# Replacements in a minibinder against an Asgard exosome protein

The surface covered by the binder combined strands, loops and helix edges, with basic side chains set around an aromatic and hydrophobic patch. It belonged to an exosome protein from the Asgard group, possibly represented here by a single domain.

Target sequence: MELDYLSNKNKTFRLKEITFSCSVHSTEDLKKVKTAILHLIPENLRENAETESTKMTGHAGNPIHLLELTVSKKKILNDVLAHLAKKMEEFDKEFLYRTLDNRISKDNLLYFRVNKQDAFNEVLRIENEDNAIRVIIKFIVYKSEPNQIRNALEEYGIIKKG

Starting 86-residue minibinder: NSVEEEQKEFLKDMLDDYYENGDDDDLSPEAEAIIAFMYKLVKTYPLSEEEIDLMIQMLFLVLDGEVTEEELEEYKKILKEIEKAN

Structure prediction before any mutation:
Amino acid sequence: MELDYLSNKNKTFRLKEITFSCSVHSTEDLKKVKTAILHLIPENLRENAETESTKMTGHAGNPIHLLELTVSKKKILNDVLAHLAKKMEEFDKEFLYRTLDNRISKDNLLYFRVNKQDAFNEVLRIENEDNAIRVIIKFIVYKSEPNQIRNALEEYGIIKKG
Amino acid sequence: NSVEEEQKEFLKDMLDDYYENGDDDDLSPEAEAIIAFMYKLVKTYPLSEEEIDLMIQMLFLVLDGEVTEEELEEYKKILKEIEKAN
Repeated sequence: MELDYLSNKNKTFRLKEITFSCSVHSTEDLKKVKTAILHLIPENLRENAETESTKMTGHAGNPIHLLELTVSKKKILNDVLAHLAKKMEEFDKEFLYRTLDNRISKDNLLYFRVNKQDAFNEVLRIENEDNAIRVIIKFIVYKSEPNQIRNALEEYGIIKKG
Repeated sequence: NSVEEEQKEFLKDMLDDYYENGDDDDLSPEAEAIIAFMYKLVKTYPLSEEEIDLMIQMLFLVLDGEVTEEELEEYKKILKEIEKAN
């Protein structure tokens, strides 16, 4: 049995989901953090987006909420990726490109952070500090190949070789 | 574990994830039938490394919706040949 039965199609890679995750400290306004997260997806998807809130304990034992939005349907994923690609500045795309190897886990998760206050103001900027919205992109990979995720991210337009 | 067993587990995990999470509600009945057929084969037969590899590639294409009705009919024929061979 040979792969040529697939009409020269070779697919070993799938975008599975995108998660936006942010810690909300007791002194913060949960609704504002939710708004910041929603600004990372296209406006027409925001009304029906369902965020999940989980009560947690922070590093110092203080109560916090973890606010998450996960998108996994292929049509929605494409729209979200296009939104991120449109909103990201050239400098940040180049920064992600240069630092990509440090952002991909062995479980094929890509991590980066977006500034929380900027997101609330509808500005998408890469953040290096912990108090940020985490963007987590999950891939399913069969027979991993070099640069597979890098090439996909370039095609999506969220990273760019400088 | 053998390469064959690891690949079979990968295929089973993809199929299990599809049924548990329902990540594509837009699949045609024909595409869904292909996925169900693969699930049956994986659960019923030992399958060779080449057969498992082919089924994994099919599953990626079907789940991403990158297949025509004609291609789905070809996949159905291929899966029937795999069934006969086992």

All structures were predicted, and all binding outcomes were computed from them rather than measured. Each design was made from, and compared with, the template, meaning the best binder so far. Replacements refer to the binder, and target residues are identified as such.

## 1. F10T+D26W+L61Y

F10 (helix 1) lay against target V141 and Y142, and L61 (helix 3) against target L6, K9 and K11. Loop residue D26 had no stable partner. The design was predicted to grip the target far less firmly than the template. It could not be placed reliably, perhaps because threonine offered less hydrophobic surface than the ring it replaced.

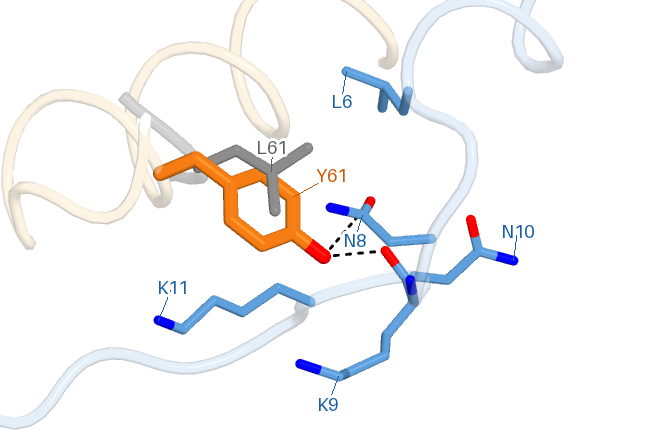
L61Y near target L6, K9 and K11, with the old side chain gray, the new one orange and target residues blue. Throughout, dashed lines are the polar contacts of just the one model drawn; the text goes by what most predictions agree on, which may be fewer bonds.

## 2. F10S+D64E+E66K

F10 covered target V141 and Y142. D64 (helix 3) formed salt bridges with target K11 and R14, and loop residue E66 with target K11. Predicted affinity decreased sharply, and no dependable binding mode emerged. Losing the ring and placing a lysine beside target K11 were both plausible causes.

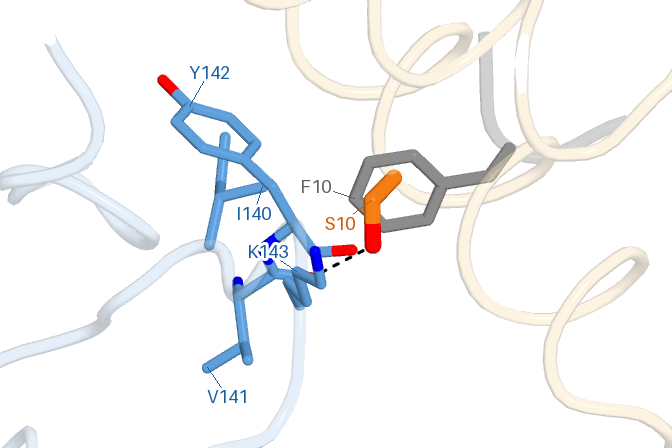
F10S beside target I140, V141, Y142 and K143.

## 3. D25Y+D64G+E66D

D25 (helix 1) grazed target K73, while D64 and E66 made their salt bridges. The computed effect on binding was roughly neutral, and the template was retained. In a shifted pose, Y25 lay against target R14 and hydrogen-bonded to it, and the backbones of G64 and D66 hydrogen-bonded to target K74 and K9, respectively. These contacts may have offset the lost bridges.

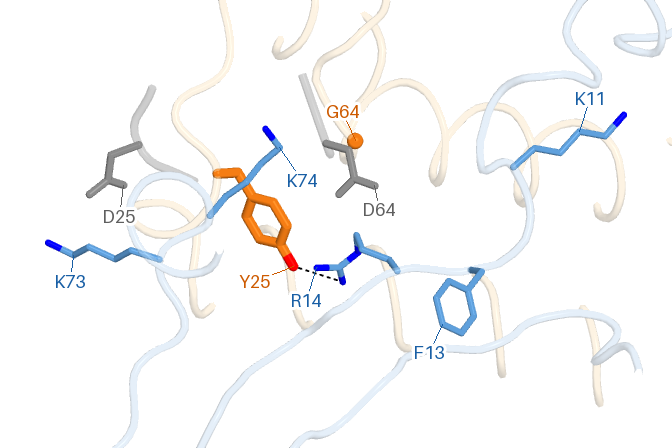
D64G and D25Y with target K11, F13, R14, K73 and K74.

## 4. Q7Y+E50N+L61F

Q7 (helix 1) hydrogen-bonded to target Y142, and E50 (helix 3) to the backbone of target M1. L61 touched target L6, K9 and K11. The design was expected to hold about as firmly as the template, which was kept. Y7 rested on target Y142 and K143, N50 disengaged, and F61 retained only target K11. Gains and losses apparently balanced.

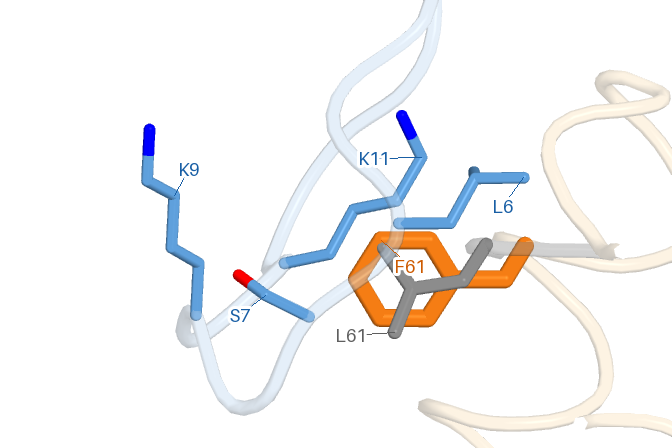
L61F near target L6, S7, K9 and K11.

## 5. F10M+F60E+E66R

F60 (helix 3) nestled among target K11, T12, F13, R14, I140 and Y142. F10 adjoined this patch, and E66 paired with target K11. Modelled affinity fell steeply, leaving the binder's position uncertain. Glutamate probably filled the aromatic site poorly, although the loss of F10 or the charge reversal could also have contributed.

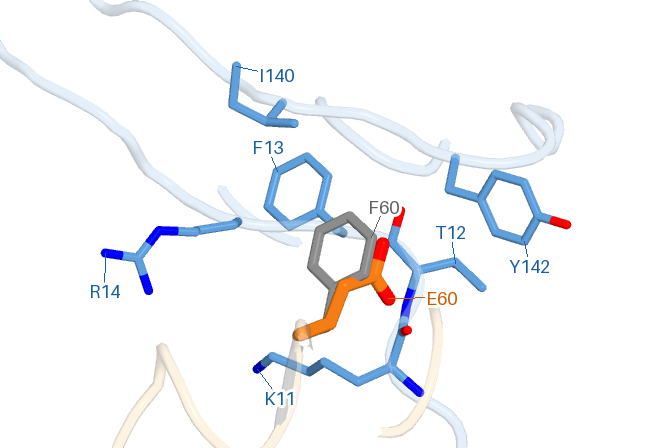
F60E, overlaid on the template pose, among target K11, T12, F13, R14, I140 and Y142.

## 6. E9Q+E51Q+I56V

E9 (helix 1) and E51 (helix 3) had no lasting target contacts, while I56 (helix 3) touched target Y142. The predicted effect on binding was favorable, and this design became the template. V56 kept its contact and neither glutamine engaged the target. Elsewhere, Q7 settled against target Y142, D64 against target R14, and E49 bridged to target K143. The benefit may have been indirect.

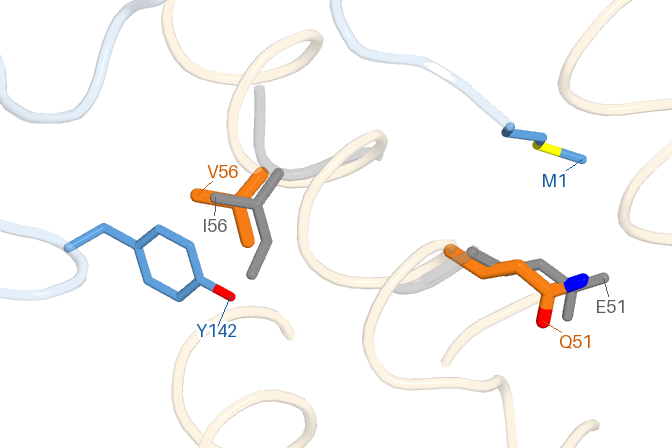
I56V and E51Q with target M1 and Y142.

## 7. D23L+D24H+E71L

D23 and D24 (helix 1) brushed target K73, and E71 (helix 4) formed a salt bridge with target K9. The design was predicted to hold the target less firmly. L23 had no partner, H24 remained marginal, and L71 met target Y5. The bridges from E49 and E66 also disappeared, and new contacts, including D26 with target K73, seemingly did not compensate.

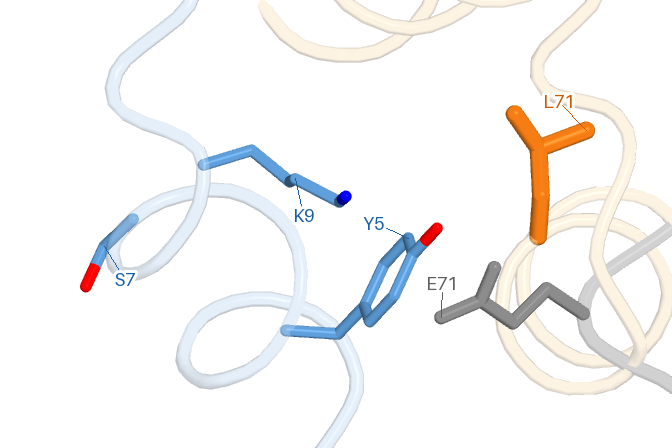
E71L near target Y5, S7 and K9.

## 8. F10Y+Y75F+I82M

F10 contacted target I140, V141 and Y142. In helix 4, Y75 touched target L6 and I82 had no steady partner. Computed affinity decreased. F75 and M82 behaved like their predecessors, whereas Y10 hydrogen-bonded to the backbone of target V141 and stayed on Y142 but left I140. The hydrogen bond may have been a poor exchange for hydrophobic contact.

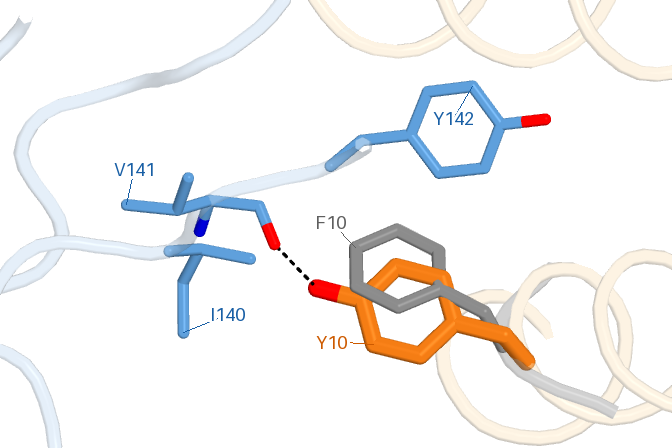
F10Y beside target I140, V141 and Y142.

## 9. D23N+E49Q+Q57S

D23 grazed target K73. In helix 3, E49 paired with target K143, and Q57 only skimmed target L6, K9, N10 and K11. The modelled effect on binding was favorable, and all three replacements entered the template. N23 and Q49 made no stable contacts, but S57 hydrogen-bonded to the backbone of target K11. Its short side chain may have fitted this loop more closely.

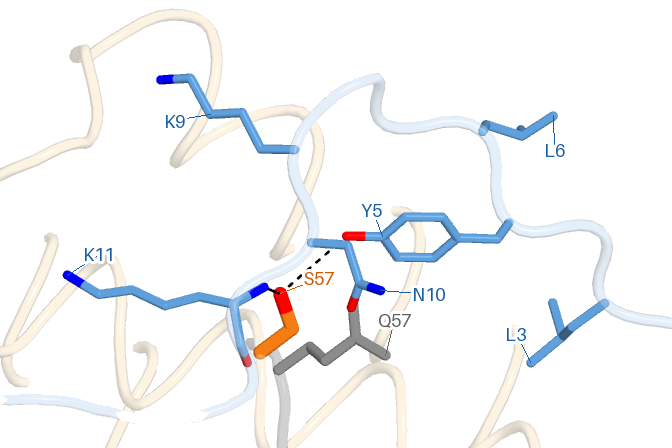
Q57S near target L3, Y5, L6, K9, N10 and K11.

## 10. D53E+F60Y+E71D

D53 (helix 3) hydrogen-bonded to target Y142 and bridged to target K143. F60 filled its patch, and E71 paired with target K9. The design was expected to grip far more weakly, and no reliable complex was obtained. Although each replacement was conservative, an added hydroxyl or an altered carboxylate reach could have disturbed a close fit.

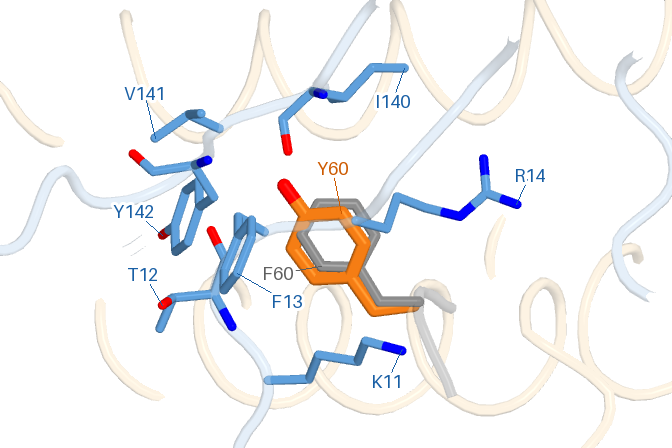
F60Y, overlaid on the template pose, with target K11 to R14 and I140 to Y142.

## 11. Q7K+M14Q+D25L+L61E

In helix 1, Q7 touched target Y142, M14 touched target I140, and D25 brushed target K73. L61 lay against target K9 and K11. Predicted affinity increased, making this the template. K7 stayed on target Y142, Q14 drew back from target I140, L25 reached target S72, and E61 rested on target K11. D26 gained contact with target K73, and S57 with target K9 and the N10 backbone. Closer engagement of these loops possibly outweighed the salt bridges lost by D53 and E71.

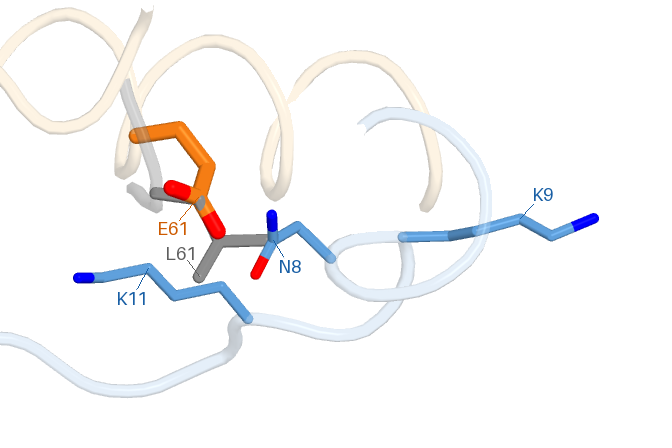
L61E near target N8, K9 and K11.

## 12. D24Q+D53V+E71F

D24 skimmed target K73, D53 hydrogen-bonded to target Y142, and E71 now lacked a partner. The computed effect on binding was unfavorable. Q24 hydrogen-bonded to target S72 and F71 remained unengaged. V53 touched target N10 and Y142, but its side chain could not hydrogen-bond. That loss, with reduced contacts from L25 and S57, may explain the decline.

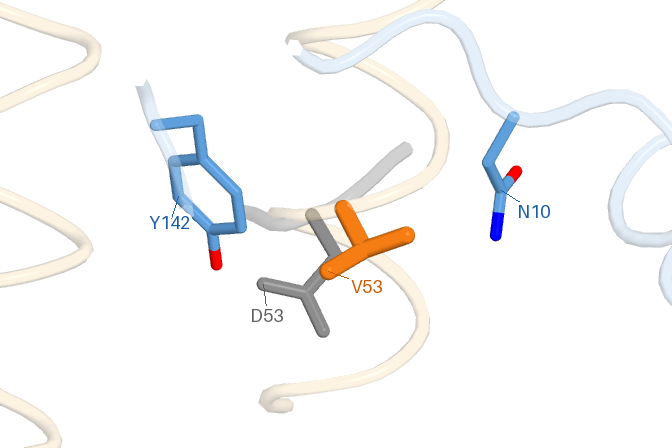
D53V beside target N10 and Y142.

## 13. D64E+E66Q+E74S+I78A

D64 bridged to target K11, R14 and K74, and E66 to target K11. In helix 4, E74 grazed target Y5 and I78 rested on it. The design was predicted to hold much less firmly. E64 lost the bridge to target R14, Q66 disengaged, and S74 and A78 made only glancing contacts. F10 also left target I140. Weaker charge pairing and lost hydrophobic contact probably combined.

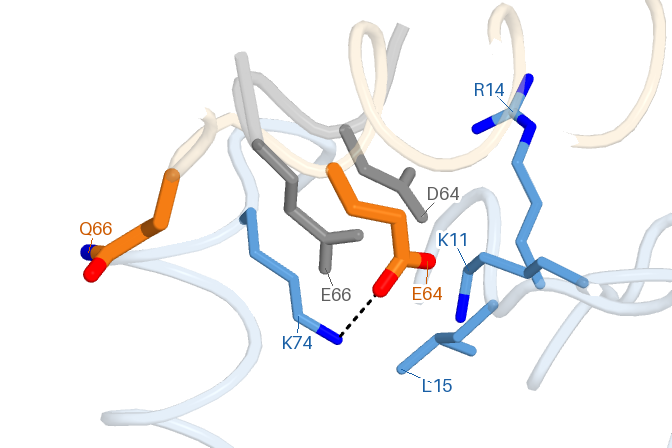
D64E and E66Q with target K11, R14, L15 and K74.

## 14. Q14N+D24M+E70F

Q14 brushed target I140, D24 brushed target K73, and E70 (helix 4) had no persistent contact. Expected affinity dropped sharply, and the binder could not be positioned with confidence. The slight contacts of the original residues did not explain so large a change.

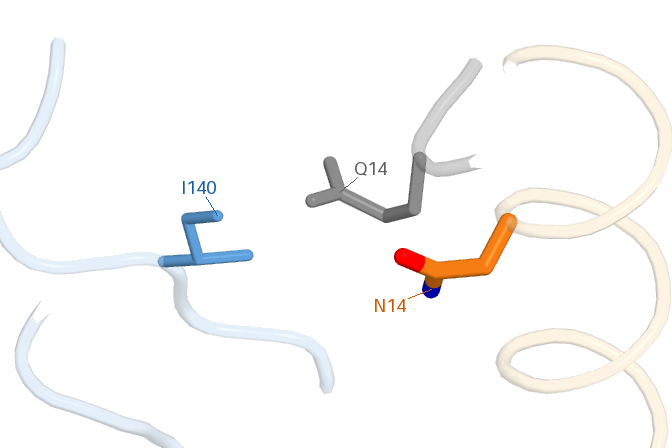
Q14N near target I140.

## 15. D26E+D53E+F60W

D26 paired with target K73, D53 hydrogen-bonded to target Y142, and F60 occupied its patch. The predicted effect on binding was strongly unfavorable. E26 disengaged, E53 touched target Y142 without the hydrogen bond, and W60 kept most of the patch but lost target I140. L25 and S57 also lost contacts, suggesting that the larger side chains fitted poorly.

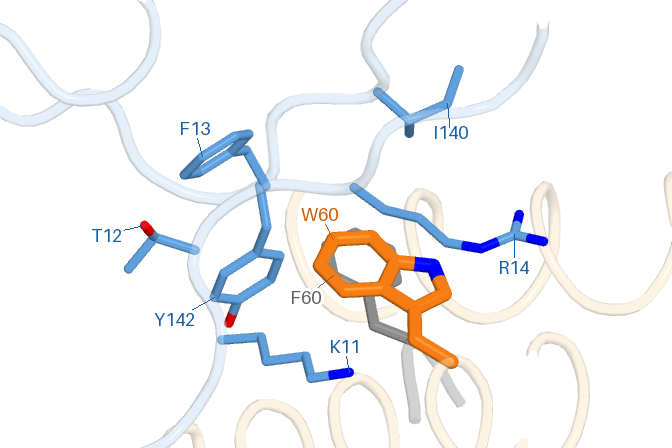
F60W among target K11, T12, F13, R14, I140 and Y142.

## 16. F10R+D53M+F60Q+E74R

F10 and F60 both contacted target I140 and Y142, D53 hydrogen-bonded to target Y142, and E74 grazed target Y5. The modelled grip was far weaker than the template's, with no trustworthy placement. Removing both rings and the hydrogen-bonding aspartate probably dismantled the center of the interface.

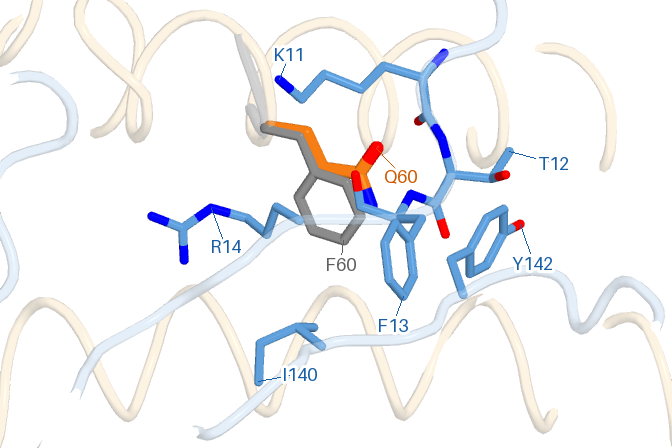
F60Q, overlaid on the template pose, among target K11, T12, F13, R14, I140 and Y142.

## Final design and target preferences

Design 11 was the best overall, with a confidently modelled interface and far stronger predicted binding than the start. It carried Q7K+E9Q+M14Q+D23N+D25L+E49Q+E51Q+I56V+Q57S+L61E, accumulated from designs 6, 9 and 11.

Final sequence: NSVEEEKKQFLKDQLDDYYENGNDLDLSPEAEAIIAFMYKLVKTYPLSQEQIDLMVSMLFEVLDGEVTEEELEEYKKILKEIEKAN

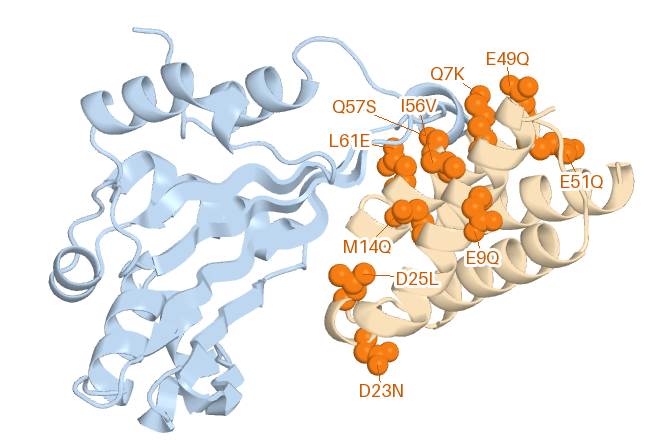
The final complex, with the target pale blue, the binder pale orange and side chains differing from the start as orange spheres.

Because replacements were always combined, preferences at single positions remained inferences. The predictions favored phenylalanine at binder positions 10 and 60, covering the patch around target I140 and Y142. Every design that changed either fared worse, even with another aromatic residue. The same held for D53, which hydrogen-bonded to target Y142 while K7 and V56 lay against that ring.

Around this center, the predictions favored a small hydrogen-bonding serine at binder position 57, facing the backbone of target N10 and K11, and leucine at 25, against target S72. They also favored acids facing the target's basic residues: D26 for K73, D64 for K11, R14 and K74, and E66 for K11. Position 61 accepted several kinds of side chain, and D64G+E66D was tolerated alongside D25Y in a shifted pose. The changes to avoid, according to the predictions, were replacing either phenylalanine, lengthening the aspartates at 26, 53 or 64, and neutralizing or reversing the charge at 66.